Mutations in an antibody Fv modelled against a DUF3343 protein

The target was a DUF3343 domain-containing protein from Bacteroidales, possibly a single domain of it.

Target sequence: MRLTMSREDKLLILFESIHKVMLAERLIVKIYKPYQIIPVPKQYSSECGMCIEIISSDKDEIVAELQRNEINFNIVKRGL

Starting Fv, numbered sequentially along each chain: VH: QVQLQQSGAELVKPGASVKLSCKASGYTFTRQLIYWVKQRPGQGLEWIGEIFPLYGGANFNEKFKSKATLTVDKSSSTAYMQLSSLTSEDSAVYYCTRITRPYYWGQGTLVTVSA VL: DIQMTQSPASLSVSVGETVTITCRASENINKHLAWYQQKQGKSPQLLVYAVSKRADGVPSRFSGSGSGTQYSLKINSLQSEDFGSYYCQHNNINSVTFGGGTKLEIK

The predicted pose of the binder on its target:
């Protein structure tokens, strides 16, 4: 039996703008990784108000794609 | 389970407009992009554009930028595509689709533009 | 924009045969390629993604391969439910491009 997914299994990627969120989403789609677009939780401040939630085990691959495409981002744990 | 339920077939005259709907269920509508795709009878697939339901923004294939308008109603979990100034070239099946797991395509809406 | 040229445009084959469908990109697409199946009168369905990964529920008789500009979908031992149209698809940063399609018909 698989445990119910918790916030500790998820990471949030914060971006400087909606444009960057949309670019990042397309890069994540291009490498076929699951994701969700959600509002930035109140404990994190962000100018664009939206962020990308990913599965933590995909972090390294997604970060590599964002860095190759020179997209600035911050990563936080969802539960923090 | 994820579903995208599209509105029924449309028979319309040249020069008119039509608004097609795509109702999502089985997931949180605002969390993922929806693509719209055109398929003319006996032909291949064309990407029209995408809508970002949480924000309401859209990006378009340049070919369709003056033809299509994409909107959402978050309260009913429904995406819409309006096609304007219809011509016979707009006669096609139009699909909405999810682009992440679980992948799902709506059943399509046939639009027939006839004098 | 990247162009996707798919061949053959149509193919007549019998159940039990093996077929290969090809997709050529106008430039290197770095394995960012998917295959869709569309049965007569139905919506397209994702078949293979990331060149070679089968979508959930897709039988092992479907296999994808390729790199650079050249990609293929192979269907071993065709079944009656495999007839229909097949499309390759590339998703880039600003657009989505489909190949022209391959119609697979019963001989």

Every structure and outcome described here was predicted by computation, and none was measured.

1. The first variant changed heavy-chain leucine 33 to arginine, glutamate 50 to isoleucine and isoleucine 99 to arginine. It ranked far lower than the starting design, which remained the parent sequence. Originally, heavy-chain Leu33 lay against target Glu25, Glu50 formed a salt bridge with target Arg26, and Ile99 touched target Val29. The variant could not be placed reliably on the target, so its contacts were unknown. Removing an acid and adding two positive charges near a basic stretch of helix was a plausible cause, though the three effects could not be separated.

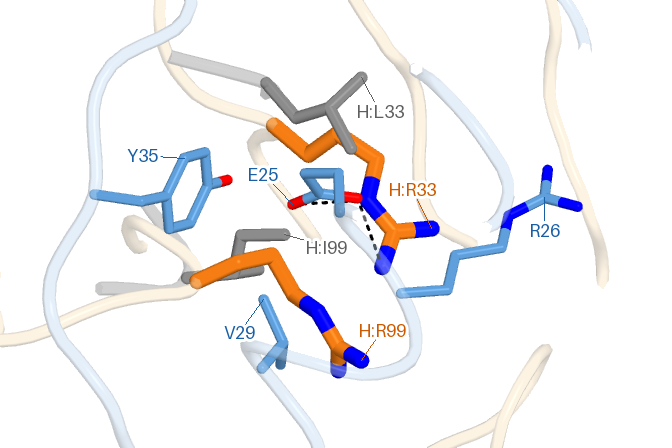
Heavy-chain leucine 33 to arginine and isoleucine 99 to arginine near target Glu25, Arg26, Val29 and Tyr35, with old side chains in gray, new ones in orange and target residues in blue. These views use one predicted model apiece and draw its polar contacts as dashes; the description keeps to bonds found in a majority of the models.

2. Light-chain histidine 32 to lysine, in CDR-L1, was superior by the score and was carried forward. The histidine had rested against target Lys30. The lysine kept that contact, formed a salt bridge with target Glu65 and made a backbone hydrogen bond to target Tyr32. It also brought its charge close to target Lys30 and Arg68. The long, flexible side chain apparently gained more by reaching the acid than it lost to these positive neighbours.

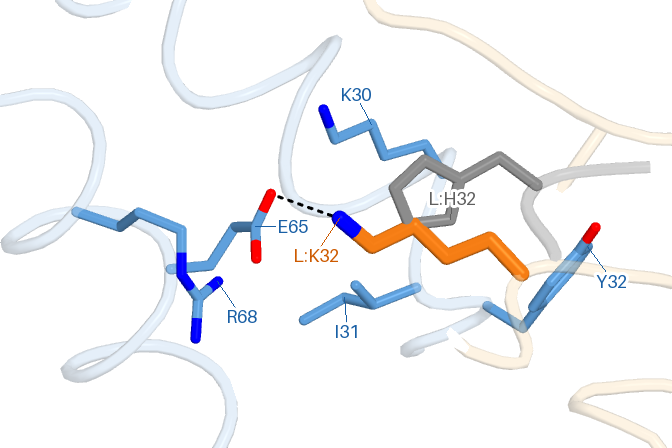
Light-chain histidine 32 to lysine, with target Lys30, Ile31, Tyr32, Glu65 and Arg68.

3. Heavy-chain leucine 54 to arginine was combined with light-chain asparagine 30 to tyrosine. The variant ranked higher and became the parent sequence. In CDR-H2, position 54 exchanged a hydrophobic contact with target Met50 for a salt bridge with target Glu25. In CDR-L1, Tyr30 settled against target Arg68, where the asparagine had made no lasting contact; aromatic rings often pair well with arginine. The Fv also shifted. Heavy-chain Arg31 let go of target Gln36 and Ile37, while heavy-chain Leu33, Tyr35 and Glu50 gathered around target Lys30, the last through a salt bridge. Either mutation, or the new pose they shared, could have explained the gain.

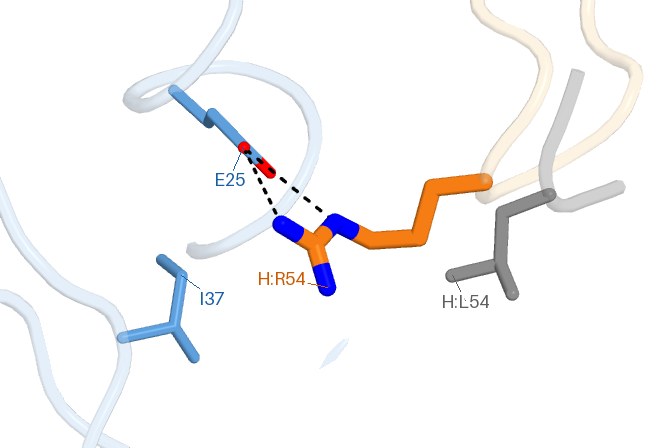
Heavy-chain leucine 54 to arginine beside target Glu25 and Ile37, with the old binder overlaid on the new pose.

4. The next variant carried heavy-chain arginine 54 to lysine, heavy-chain tyrosine 103 to histidine and light-chain valine 96 to serine. It ranked about level with the parent sequence and was not kept. Heavy-chain Lys54 preserved the salt bridge to target Glu25, suggesting that either long basic side chain could serve. Heavy-chain His103 only grazed target Tyr32, against which the tyrosine had packed, and light-chain Ser96 lost the valine's marginal contact with target Lys30. New contacts from light-chain Ile93 to target Asn69 and from the light-chain Ser95 backbone to target Lys30 may have offset these losses.

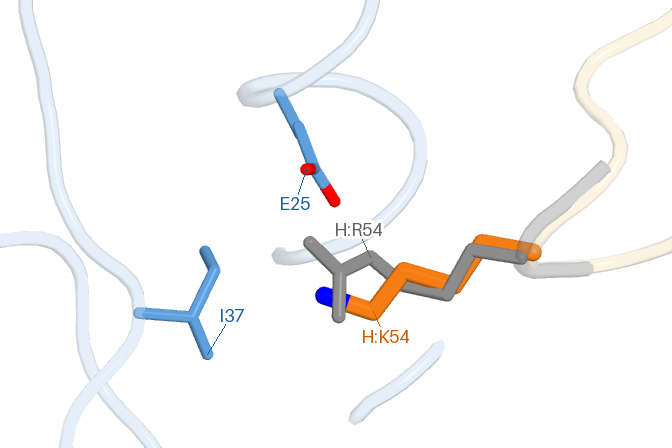
Heavy-chain arginine 54 to lysine, with target Glu25 and Ile37.

5. Heavy-chain asparagine 59 to isoleucine, together with light-chain valine 96 to leucine, was far inferior by the score and was discarded. Heavy-chain Ile59 packed against target Arg26, which the asparagine had only brushed, while light-chain Leu96 made no stable contact. The pose moved, however. Heavy-chain Leu33 and Tyr35 left target Lys30, and heavy-chain Tyr55 lost its hydrogen bond to target Glu25. One added hydrophobic contact seemed poor compensation for this rearrangement.

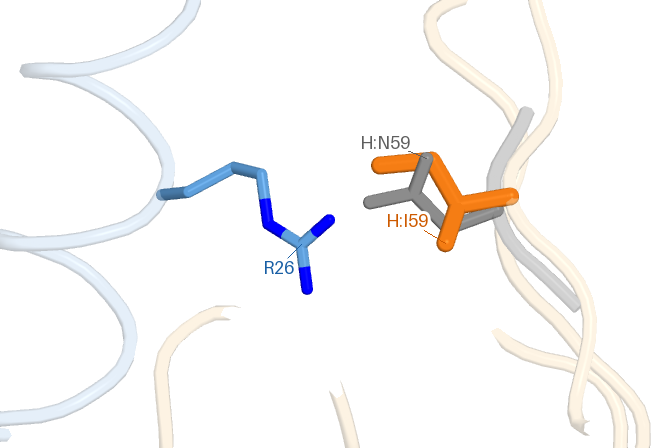
Heavy-chain asparagine 59 to isoleucine near target Arg26, with the old binder overlaid on the new pose.

6. Heavy-chain tyrosine 35 to histidine, light-chain tyrosine 49 to glutamate and light-chain asparagine 91 to aspartate together ranked lower, leaving the parent sequence unchanged. Heavy-chain His35 no longer contacted target Lys30, and light-chain Glu49, a framework residue, gave up the tyrosine's packing against target Tyr32. Light-chain Asn91 had lain against target Lys30 and hydrogen-bonded to its backbone. The aspartate hardly reached it despite the complementary charge, perhaps because a carboxylate cannot donate a hydrogen bond as an amide can. All three positions lost contact, so none could be singled out.

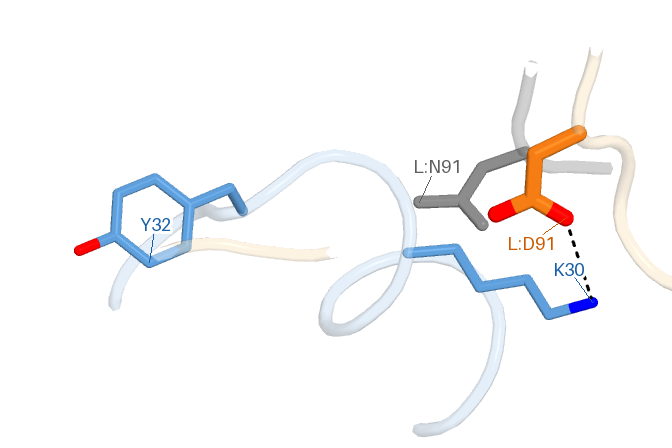
Light-chain asparagine 91 to aspartate, with target Lys30 and Tyr32.

7. With heavy-chain tyrosine 35 to isoleucine and light-chain alanine 34 to proline, the design ranked far lower and was set aside. Like the histidine before it, heavy-chain Ile35 failed to keep the contact with target Lys30, suggesting that the tyrosine's reach mattered. Light-chain Pro34 touched target Tyr32 as lightly as the alanine had, but proline restricts the backbone and may have disturbed its surroundings. The hydrogen bond from light-chain Asn91 to target Lys30 also disappeared.

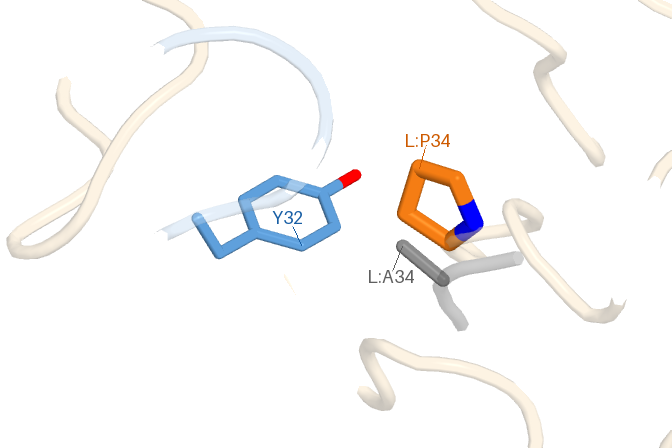
Light-chain alanine 34 to proline beside target Tyr32.

8. Heavy-chain leucine 33 to glutamine, on its own, was far inferior by the score and was dropped. This CDR-H1 leucine had bridged target Val29 and Lys30, whereas the glutamine touched only Val29. The losses spread: heavy-chain Tyr35 left target Lys30, and the salt bridge between heavy-chain Arg54 and target Glu25 broke. A polar amide was probably a poor partner for the valine and the hydrocarbon stem of the lysine.

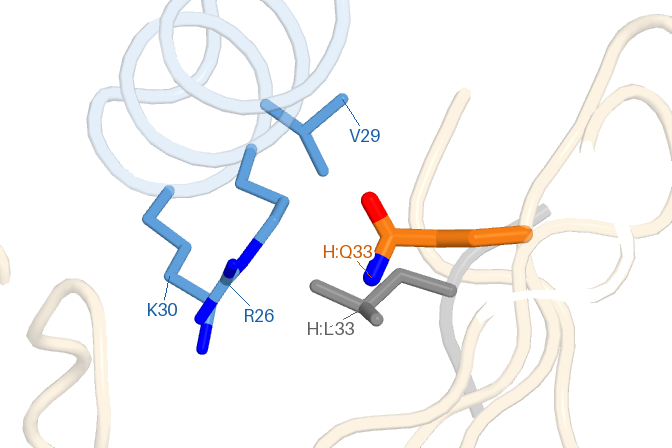
Heavy-chain leucine 33 to glutamine, with target Arg26, Val29 and Lys30.

9. Heavy-chain leucine 33 to tyrosine was paired with light-chain asparagine 91 to histidine. This variant ranked far lower and was not retained. Both original residues had contacted target Lys30, and the leucine also Val29, but no dependable pose emerged with the replacements. Two rings may have crowded the space around the lysine. Although this pair did not isolate heavy-chain position 33, the result fitted a preference there for a compact aliphatic side chain.

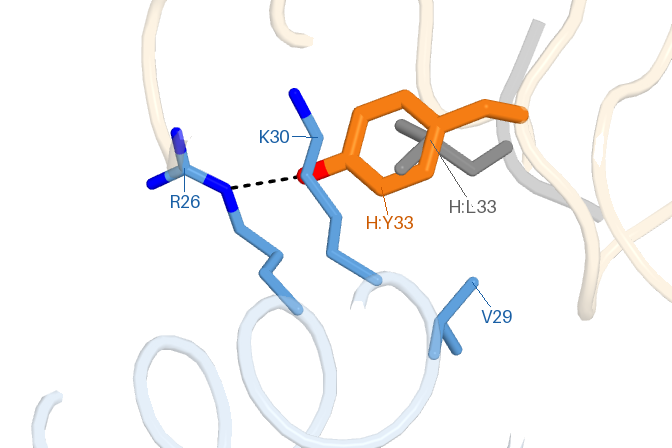
Heavy-chain leucine 33 to tyrosine, with target Arg26, Val29 and Lys30.

10. Light-chain asparagine 92 to serine, in CDR-L3, was about equal by the score, and the parent sequence stood. Both residues hydrogen-bonded to target Lys30 through their backbone, which probably explained why a smaller side chain made little difference.

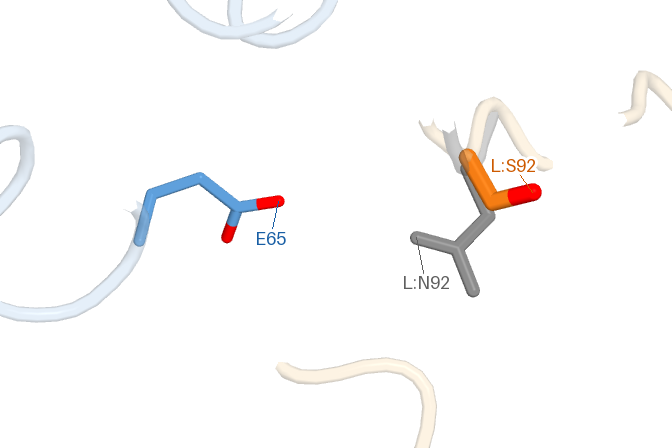
Light-chain asparagine 92 to serine, shown with target Glu65.

11. Heavy-chain glutamate 50 to aspartate ranked far lower and was rejected. The CDR-H2 glutamate had formed salt bridges with both target Arg26 and Lys30. Aspartate, identical in charge but one methylene shorter, held only Arg26. Target Lys30 also lost its contact with heavy-chain Tyr35 and its hydrogen bond from light-chain Asn91. This single mutation suggested that the acid needed enough length to serve both basic residues.

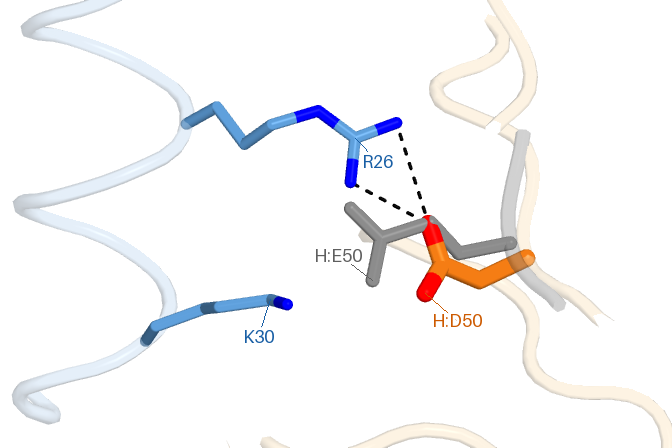
Heavy-chain glutamate 50 to aspartate, with target Arg26 and Lys30.

12. Three heavy-chain mutations followed: arginine 54 to histidine, isoleucine 99 to histidine and threonine 100 to leucine. The variant was far inferior by the score and went no further. Heavy-chain His54 lay against target Ile37 and Met50 instead of pairing with Glu25, as might be expected of a shorter, largely neutral residue. In CDR-H3, His99 still touched target Val29, and Leu100 packed against target Pro34 and Tyr35, whereas the threonine had only skimmed Val29. The pose shifted, and heavy-chain Leu33, Tyr35 and Glu50 all lost target Lys30. The new packing apparently could not replace that cluster.

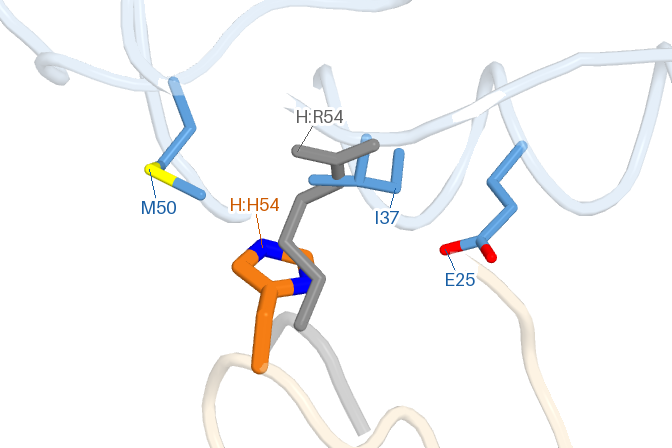
Heavy-chain arginine 54 to histidine near target Glu25, Ile37 and Met50, with the old binder overlaid on the new pose.

13. Heavy-chain arginine 31 to isoleucine with light-chain asparagine 92 to tyrosine ranked lower, so the parent sequence was kept. Neither residue at heavy-chain position 31 contacted the target consistently, and light-chain Tyr92 retained the backbone hydrogen bond to target Lys30. The contacts did not explain the decline.

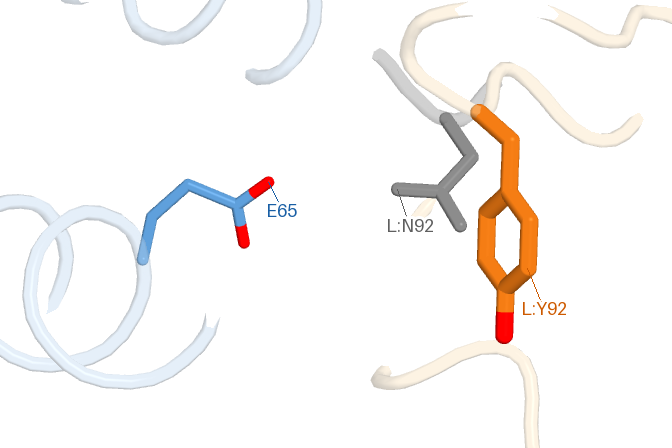
Light-chain asparagine 92 to tyrosine, shown with target Glu65.

14. Light-chain asparagine 91 to threonine left the ranking essentially unchanged and was not adopted. The threonine still lay against target Lys30 but lacked the hydrogen bond to its backbone, and light-chain Ile93 lost its packing against target Arg26. That hydrogen bond therefore seemed dispensable, making its loss an unlikely sole cause of the earlier declines.

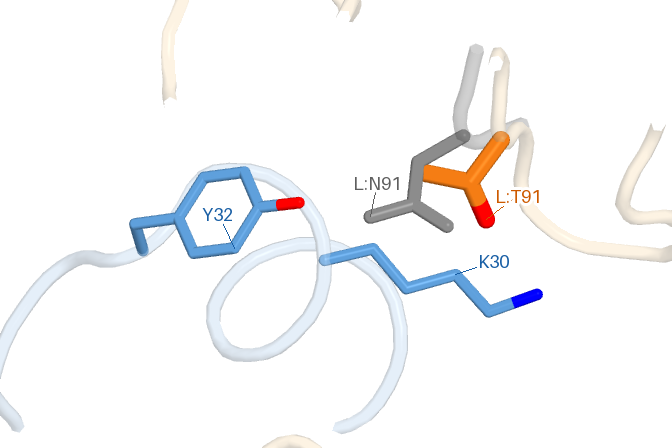
Light-chain asparagine 91 to threonine, with target Lys30 and Tyr32.

15. Heavy-chain phenylalanine 52 to leucine, heavy-chain tyrosine 55 to tryptophan and light-chain isoleucine 93 to leucine were made together. The variant was superior by the score and became the parent sequence. Heavy-chain Leu52 kept the phenylalanine's contacts with target Glu25 and Arg26 but not Val29. Heavy-chain Tyr55 had lain against target Met22 and Glu25; the larger tryptophan covered Ile18, Val21 and Met22 while still hydrogen-bonding to Glu25. Light-chain Leu93 preserved the packing against target Leu23, Arg26 and Leu27 and the backbone hydrogen bond to Lys30, and added another to Arg26. Heavy-chain Arg54 and Asn59 also gained packing against target Ile37 and Arg26, respectively. Broader coverage of the hydrophobic helix surface was a reasonable explanation, but no mutation was tested alone.

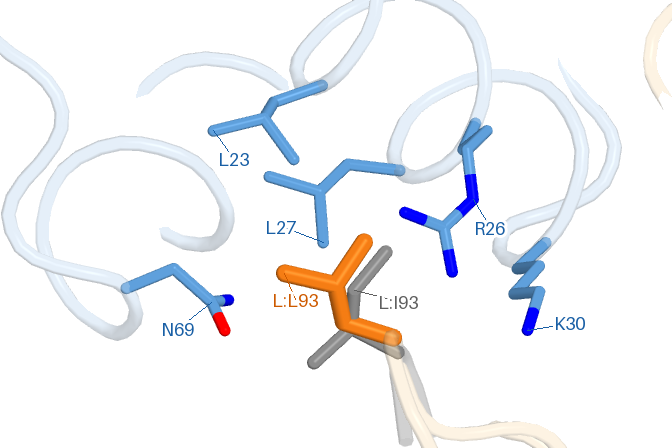
Light-chain isoleucine 93 to leucine, with target Leu23, Arg26, Leu27, Lys30 and Asn69.

16. Light-chain asparagine 91 to leucine and valine 96 to isoleucine ranked about the same as the parent sequence and were not carried forward. Light-chain Leu91 stayed against target Lys30 and replaced the asparagine's hydrogen bond to target Tyr32 with packing. Light-chain Ile96 reached target Lys30 more fully than the valine. Meanwhile, heavy-chain Tyr35 lost target Lys30 and light-chain Ala50 lost target Tyr32, so the gains and losses may have cancelled.

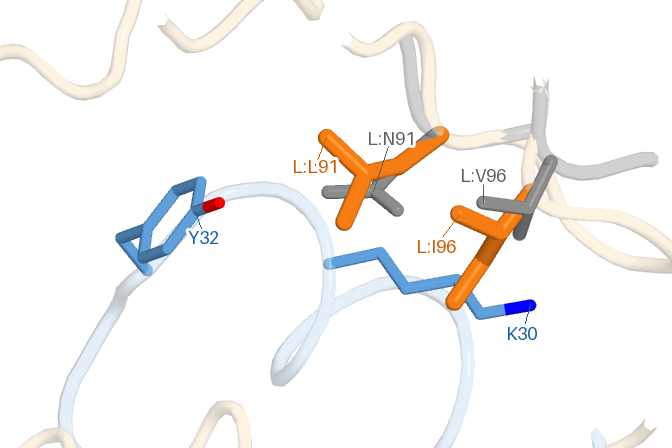
Light-chain asparagine 91 to leucine and valine 96 to isoleucine, with target Lys30 and Tyr32.

The best design overall was variant 15, which ranked far higher than the start and had a moderately confident predicted interface. Its acquired residues were heavy-chain Leu52, Arg54 and Trp55, and light-chain Tyr30, Lys32 and Leu93.

Final Fv: VH: QVQLQQSGAELVKPGASVKLSCKASGYTFTRQLIYWVKQRPGQGLEWIGEILPRWGGANFNEKFKSKATLTVDKSSSTAYMQLSSLTSEDSAVYYCTRITRPYYWGQGTLVTVSA VL: DIQMTQSPASLSVSVGETVTITCRASENIYKKLAWYQQKQGKSPQLLVYAVSKRADGVPSRFSGSGSGTQYSLKINSLQSEDFGSYYCQHNNLNSVTFGGGTKLEIK

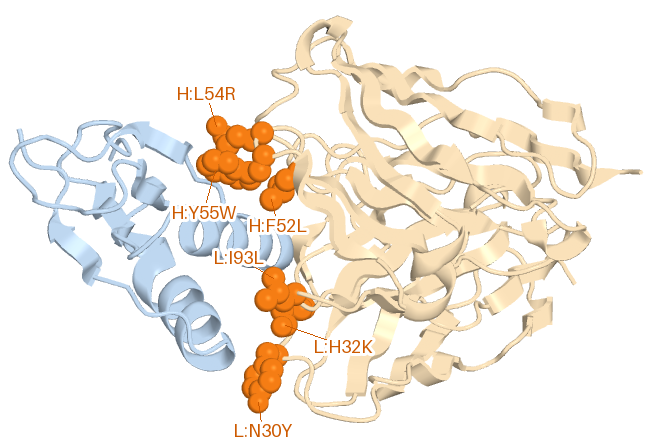
The whole final complex, with the target in pale blue, the binder in pale orange and side chains differing from the start as orange spheres.

The predictions favored a binder that enclosed target Lys30 and paired with the charges on its helix. Heavy-chain position 50 needed an acid long enough to reach both target Arg26 and Lys30, and position 33 a compact aliphatic residue against target Val29 and Lys30. These two requirements had single mutations behind them. Combined mutations also pointed to tyrosine at heavy-chain 35, and to arginine or lysine at heavy-chain 54 opposite target Glu25.

Around this core, the predictions favored lysine at light-chain 32, facing target Glu65. The best design also placed a large aromatic at heavy-chain 55 over target Ile18, Val21 and Met22, leucine at light-chain 93 against target Leu23 and Leu27, and tyrosine at light-chain 30 against target Arg68. Light-chain 91 tolerated threonine or leucine, and light-chain 92 tolerated serine. The changes to avoid were a shorter acid at heavy-chain 50, a polar and probably a bulky residue at heavy-chain 33, and extra hydrophobic packing gained at the cost of the heavy chain's predicted hold on target Lys30.